# Substitutions in a nanobody against phosphoribosylamine--glycine ligase

The target is bacterial phosphoribosylamine--glycine ligase: MNILIIGNGGREHALAWKAAQSPLAKKVFVAPGNAGTALEHNIENVNIAVTDIPALVKFAQDNQIDLTIVGPEAPLVIGVVDAFRAAGLKFSDRQKPLLN

The starting nanobody, numbered sequentially along its chain, is: QVQLQESGGGLVQPGGSLRLSCAASGRISSNSYTSWFRQAPGKEREFVATANSAMTQKYYADSVQGRFTVSRDNAKNTVYLQMNSLKPEDTAVYYCAIYERNRRGNGPDYWGQGTQVTVSS

Computed backbone of the complex, before any changes:
């Protein structure tokens, strides 16, 4: 499955690293990520700000993202979950079964 | 129930400034965010800015970064959007909205009625 993690902090780096270890993970993206996630060759940074909801939705559609996880609160404040659901994309801000 | 009223819109020339106000009535959690959105005719509503109640976490859309600033007057329970260096593409109806963390919804919980901003020579 293809996974998108929205964030740029250490928590998002740890989530992306853990997700990349799963046998279910095919590709792991972090938007925008940070220097640490950029050094992980099995994780790809995506140059999209956490508040740029239309660009995040378009990226997720274009790359067939199966699951999106949000670290910071600002995308939730802006309505990223509703935007993803309206586009037919799966979103898990409070459930992380693939990472446990 | 919280009610929101925007004010301060109007007609301004390119390069000019306006300050929008978002006055809230009712009880608002200290764990809230006040956001500004805008919608131009024929376009989808888009995010402009958001800040937490303490004004310690602020986020801006790339198109307004460096030109717009969010601030708050706690005594008046009012959030402001200072808009500088205005461009014709900033023309829209501007809405304020409030997100409260302790509610389980996503996106804003309360919306204002909107105020028109027109940037034209």
């Amino acid at each position: 499955m293809n996974i998108l993690i929205i964030g740029n902090g250490g928590r998002e780096h740890a989530l992306a690293w853990k997700a990349a270890q799963s046998p279910l993970a095919k590709k792991v993206f972090v938007a925008p990520g940070n220097a640490g996630t950029a050094l992980e060759h099995n994780i790809e940074n995506v140059n999209i700000a956490v508040t740029d909801i239309p660009a995040l939705v378009k990226f997720a559609q274009d790359n067939q993202i199966d699951l999106t996880i949000v670290g910071p609160e600002a995308p939730l404040v802006i309505g990223v979950v509703d935007a993803f659901r309206a586009a037919g994309l799966k979103f898990s801000d409070r459930q992380k079964p693939l990472l446990n | 129930q919280v009610q929101l009223q925007e004010s301060g819109g109007g007609l301004v020339q390119p390069g000019g400034s306006l300050r929008l106000s978002c006055a809230a009535s009712g009880r608002i959690s200290s764990n809230s965010y006040t956001s500004w959105f805008r919608q131009a005719p024929g376009k989808e509503r888009e995010f402009v800015a958001t800040a937490n109640s303490a004004m310690t976490q602020k986020y801006y859309a790339d198109s307004v970064q460096g030109r717009f600033t969010v601030s708050r007057d706690n005594a008046k329970n009012t959030v402001y959007l200072q808009m500088n260096s205005l461009k014709p593409e900033d023309t829209a109806v501007y809405y304020c909205a409030i997100y409260e963390r302790n509610r389980r919804g996503n996106g804003p919980d309360y919306w204002g009625q909107g105020t028109q901003v027109t940037v034209s020579s």

All structures and binding effects described here are computed, not measured.

## 1. Tyr99Ile

Tyr99Ile, in the nanobody's CDR3, is predicted to weaken binding sharply relative to the starting design, which remains the baseline. Tyr99 rests against Leu76 and Val77 in a helical part of the target, whereas the isoleucine candidate has no reliable pose. Hydrophobicity alone seems insufficient here, despite those nonpolar neighbours.

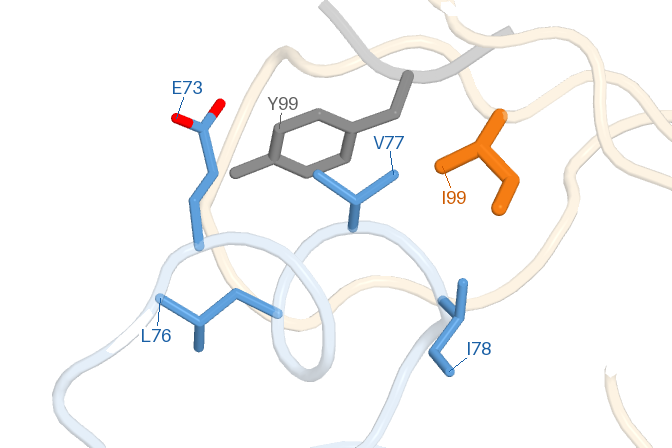
Tyr99Ile is shown with the old side chain in gray, the new one in orange, and target Glu73, Leu76, Val77 and Ile78 in blue. Each close-up shows one of several predicted models, with close polar atoms joined by dashes; the text goes by what most predictions agree on, which may be fewer bonds.

## 2. Asn106Leu

With Asn106Leu in CDR3, the nanobody is far less likely to bind, by the model. Asn106 only grazes target Leu76 and Asp82, yet leucine leaves the complex poorly defined. A polar amide may suit the edge of an acidic residue better than a hydrocarbon does.

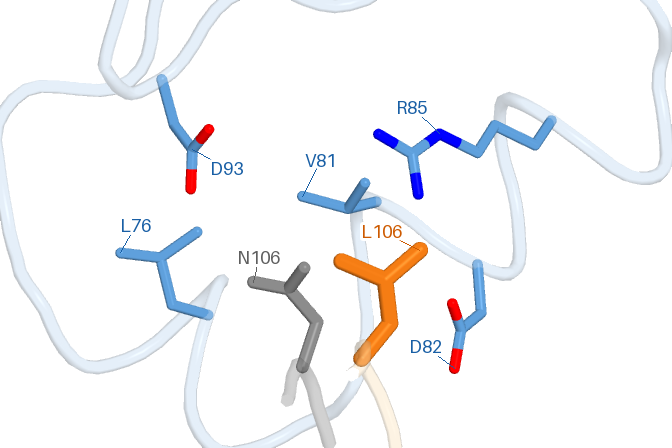
Asn106Leu is overlaid on the baseline pose near target Leu76, Val81 and Asp82.

## 3. Pro108Val

The CDR3 substitution Pro108Val is predicted to diminish binding greatly. Pro108 has only marginal contact with target Val77, and the valine candidate cannot be placed with confidence. Because proline restricts the backbone, its contribution may lie in shaping the loop.

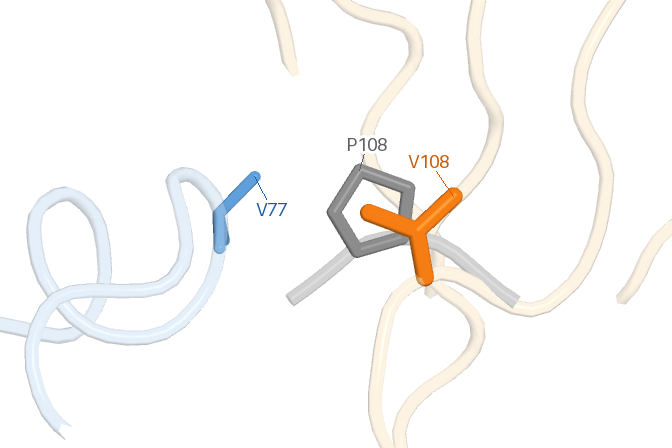
Pro108Val is overlaid on the baseline pose beside target Val77.

## 4. Asn106Ile

Asn106Ile, in CDR3, is predicted to weaken binding severely. Asparagine's light contact with target Leu76 and Asp82 gives way to an uncertain pose. Two differently branched hydrocarbons now fare alike, suggesting that asparagine's polarity or backbone preferences matter.

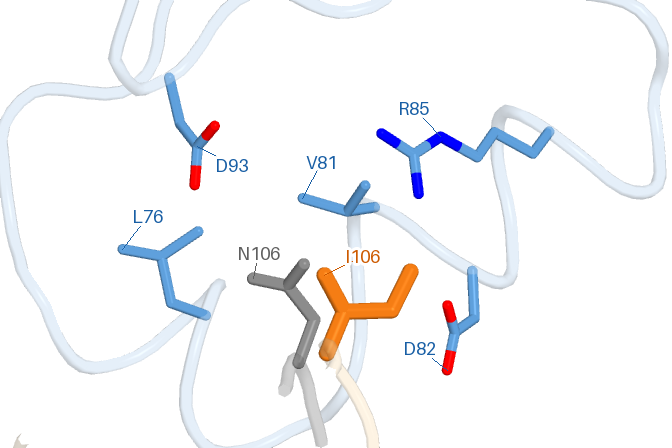
Asn106Ile is superimposed on the baseline pose near target Leu76, Val81 and Asp82.

## 5. Tyr59Ile

In CDR2, Tyr59Ile makes the nanobody much less likely to bind, by the model. Tyr59 lies against both Thr51 in a target loop and Ala74 in a target helix, while isoleucine yields no dependable arrangement. The shorter side chain may be unable to span the two.

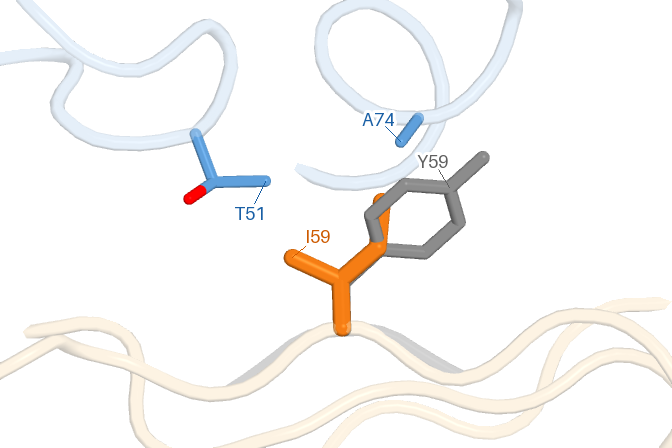
Tyr59Ile is overlaid on the baseline pose with target Thr51 and Ala74.

## 6. Tyr99Trp

Tyr99Trp, in CDR3, is predicted to leave binding about unchanged, so the baseline keeps tyrosine. Tryptophan retains the contact with target Val77 and exchanges Leu76 for Glu73, while nanobody Asn106 settles against target Asp82. The larger ring appears to redistribute contacts without a net benefit.

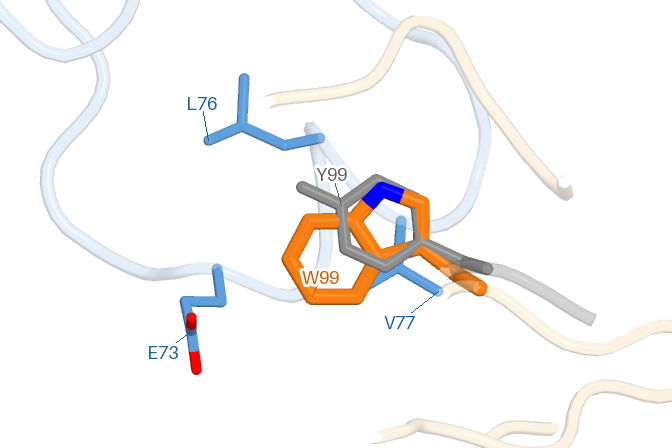
Tyr99Trp is shown with target Glu73, Leu76 and Val77.

## 7. Thr50Asn

The CDR2 substitution Thr50Asn is predicted to diminish binding sharply. Thr50 just brushes target Val77, and no trustworthy pose emerges with asparagine. An amide may fit this nonpolar surface poorly, though so faint a contact hardly explains the size of the loss.

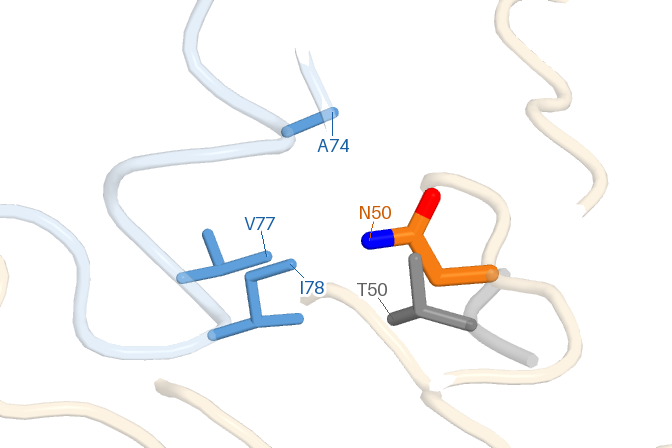
Thr50Asn is shown with target Ala74, Val77 and Ile78.

## 8. Ser35Asp

A candidate carrying Ser35Asp in CDR1 is far less likely to bind, by the model. Ser35 sits at the fringe of target Val77, and aspartate leaves the nanobody's placement uncertain. One plausible cause is the cost of stripping water from a charge beside a hydrophobic side chain.

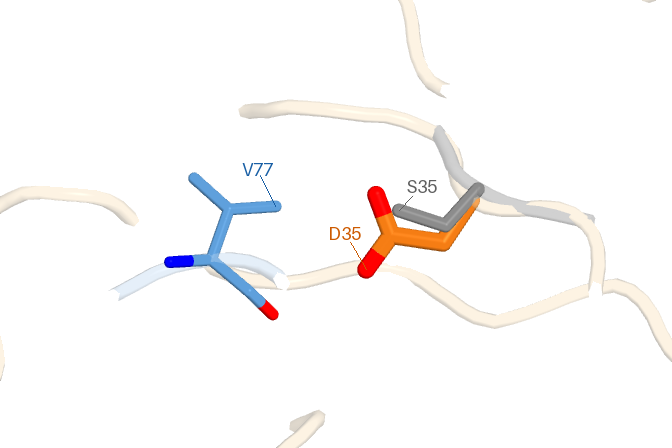
Ser35Asp is superimposed on the baseline pose beside target Val77.

## 9. Thr50Ala

Thr50Ala, in CDR2, is predicted to weaken binding. Alanine fits against target Val77, which threonine only skims, and the pose shifts. Nanobody Ser35 gains a hydrogen bond to the backbone of target Val77, Phe37 meets target Gly79, and Arg45 forms a salt bridge with target Asp82.

In exchange, nanobody Phe47, Tyr59 and Arg101 lose their packing against target Thr51, Ala74 and Glu73, respectively. These losses apparently outweigh the gains, and the starting design is still the baseline.

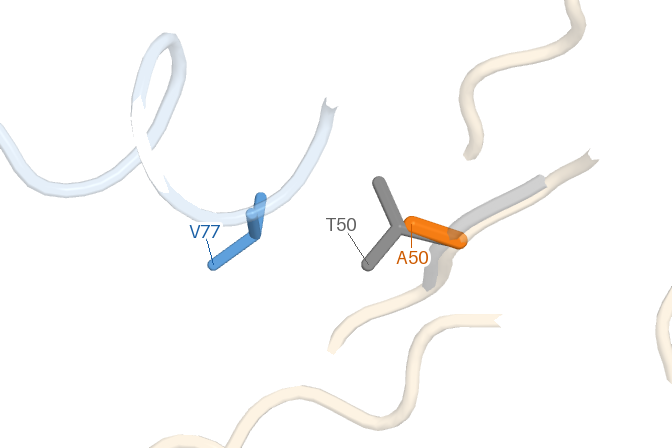
Thr50Ala is shown beside target Val77, with the baseline nanobody laid onto the new pose.

## 10. Tyr33Trp

Tyr33Trp, in CDR1, is predicted to strengthen binding, and this candidate becomes the baseline. Tryptophan keeps tyrosine's contacts with target Glu73 and Val77 and adds Ala74. Nanobody Thr50 also comes to rest against target Ile78. The broader indole ring probably covers this face of the helix more completely.

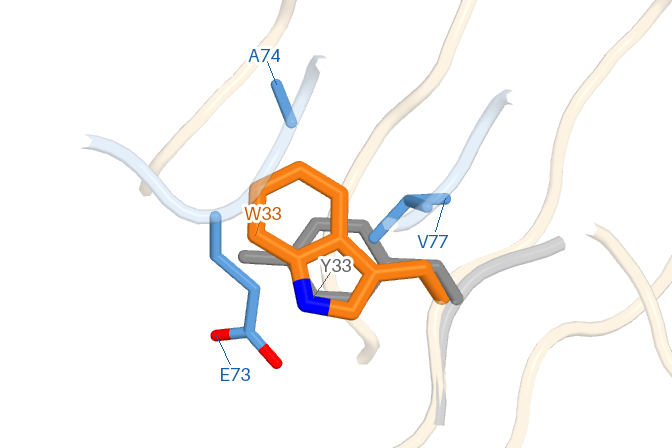
Tyr33Trp is shown with target Glu73, Ala74 and Val77.

## 11. Arg101Phe

On the Trp33 baseline, Arg101Phe in CDR3 is predicted to diminish binding greatly. Arg101 forms a salt bridge with target Glu73, although it also lies near the like charge of target Arg94. Phenylalanine contacts target Glu73, Leu76 and Val77 in a different pose. The nonpolar packing seems a poor trade for the charge pair and the earlier orientation.

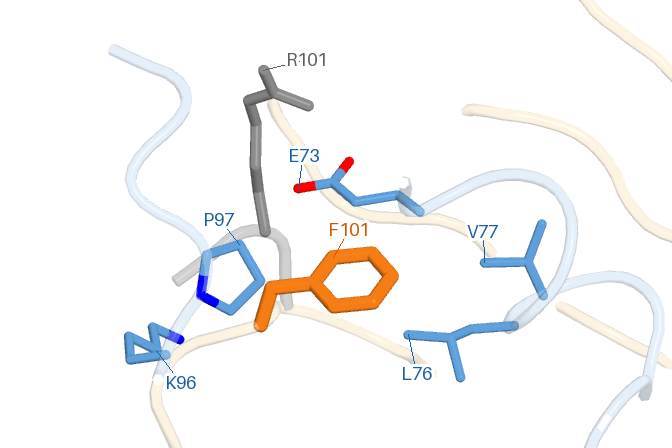
Arg101Phe is shown near target Glu73, Leu76 and Val77, with the baseline nanobody laid onto the new pose.

## 12. Ser35Tyr

With Ser35Tyr in CDR1, the nanobody is much less likely to bind, by the model. Serine lightly touches target Val77 and Ile78, while tyrosine gives no convincing complex. Together with the aspartate result, this suggests a position suited to a small, uncharged residue.

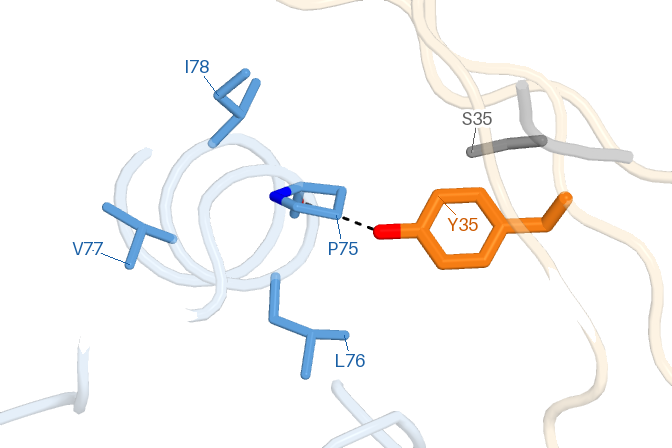
Ser35Tyr is shown with target Pro75, Leu76, Val77 and Ile78.

## 13. Gly107Tyr

The CDR3 substitution Gly107Tyr is predicted to weaken binding severely. Gly107 skirts the target from Leu76 to Gly79, and the tyrosine candidate lacks a reliable pose. A bulky ring may crowd this close approach or prevent a backbone shape that glycine allows.

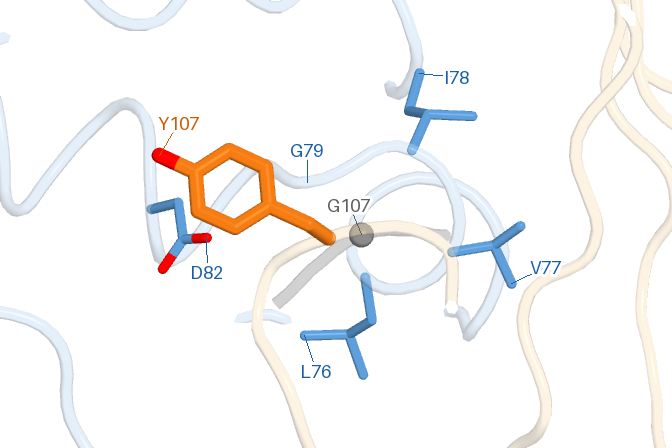
Gly107Tyr is overlaid on the baseline pose near target Leu76, Val77, Ile78 and Gly79.

## 14. Tyr99Phe

Tyr99Phe, in CDR3, is predicted to diminish binding sharply. In this baseline Tyr99 leans on target Val77, and removing just its hydroxyl leaves the pose unresolved. A polar group may matter, since the tolerated tryptophan has one and isoleucine does not, but the contacts reveal no hydrogen bond to confirm this.

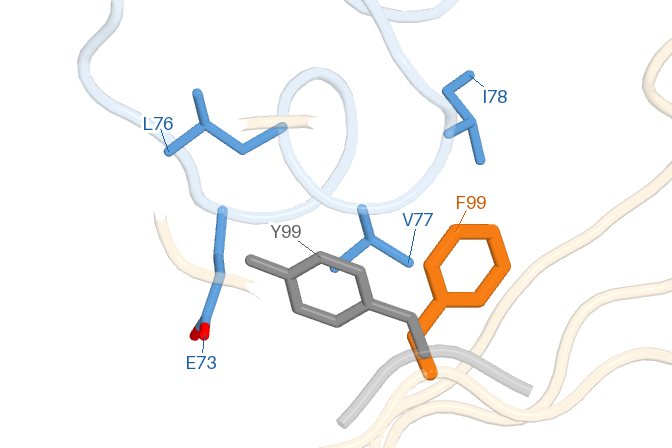
Tyr99Phe is shown with target Glu73, Leu76, Val77 and Ile78.

## 15. Tyr99Asn

Tyr99Asn, in CDR3, is predicted to boost binding and joins Tyr33Trp in the baseline. Asparagine preserves the contact with target Val77, and the changes appear further along the loop. Nanobody Arg103 takes over the salt bridge to target Glu73 from Arg101 and lies against both Glu73 and Val77. A smaller residue that is still polar may let CDR3 settle more favorably.

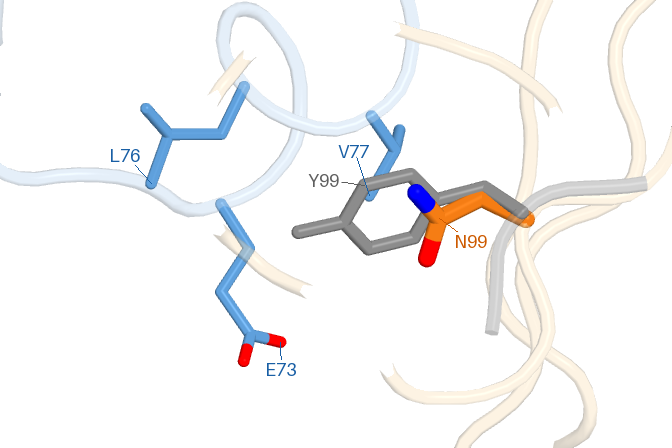
Tyr99Asn is shown with target Glu73, Leu76 and Val77.

## 16. Arg103His

In CDR3, Arg103His makes the nanobody less likely to bind, by the model, so arginine stays. Histidine still packs against target Glu73 and Val77, but a hydrogen bond to Glu73 replaces the salt bridge. A new contact between nanobody Asn106 and target Asp82 does not make up the difference. Histidine is shorter and mostly neutral, suggesting that arginine's charge and reach are useful here.

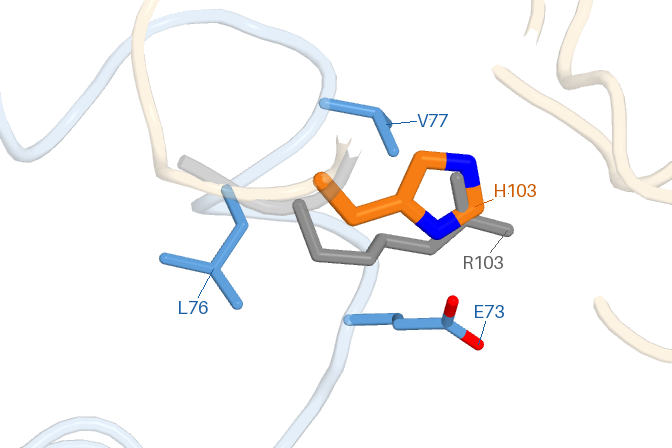
Arg103His is shown with target Glu73, Leu76 and Val77.

## The final design and what the target favors

The best design carries Tyr33Trp and Tyr99Asn and is far more likely to bind than the starting nanobody, by the model.

Its sequence is: QVQLQESGGGLVQPGGSLRLSCAASGRISSNSWTSWFRQAPGKEREFVATANSAMTQKYYADSVQGRFTVSRDNAKNTVYLQMNSLKPEDTAVYYCAINERNRRGNGPDYWGQGTQVTVSS

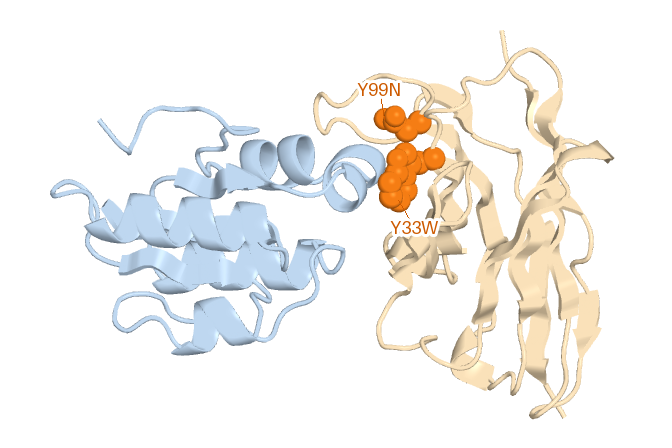
The whole final complex shows the target in pale blue and the nanobody in pale orange, with the Tyr33Trp and Tyr99Asn side chains as orange spheres.

The confidently predicted interface centres on the target's helical Glu73, Ala74, Val77 and Ile78. The predictions favor a broad aromatic at nanobody position 33, where tryptophan covers the first three and, in the final complex, hydrogen-bonds to Glu73. They also favor a positive partner for Glu73, supplied by nanobody Arg103, and a compact polar residue at 99 against target Val77.

Around this centre, the predictions favor keeping nanobody Thr50 against target Ile78, and Tyr59 across target Val50, Thr51 and Ala74. Framework Phe37 and Phe47 also cover target Ile78, and nanobody Gly105 makes backbone hydrogen bonds with target Val81 and Asp82. No candidate tests those three positions, or the possible repulsion between nanobody Asp62 and target Asp52.

The predictions disfavor purely hydrophobic replacements at nanobody positions 99, 101 and 106, bulk or negative charge at 35, a large ring at 107, and valine in place of Pro108. Even residues that scarcely reach the target can be costly to replace, so a sparse contact should not be read as room to fill.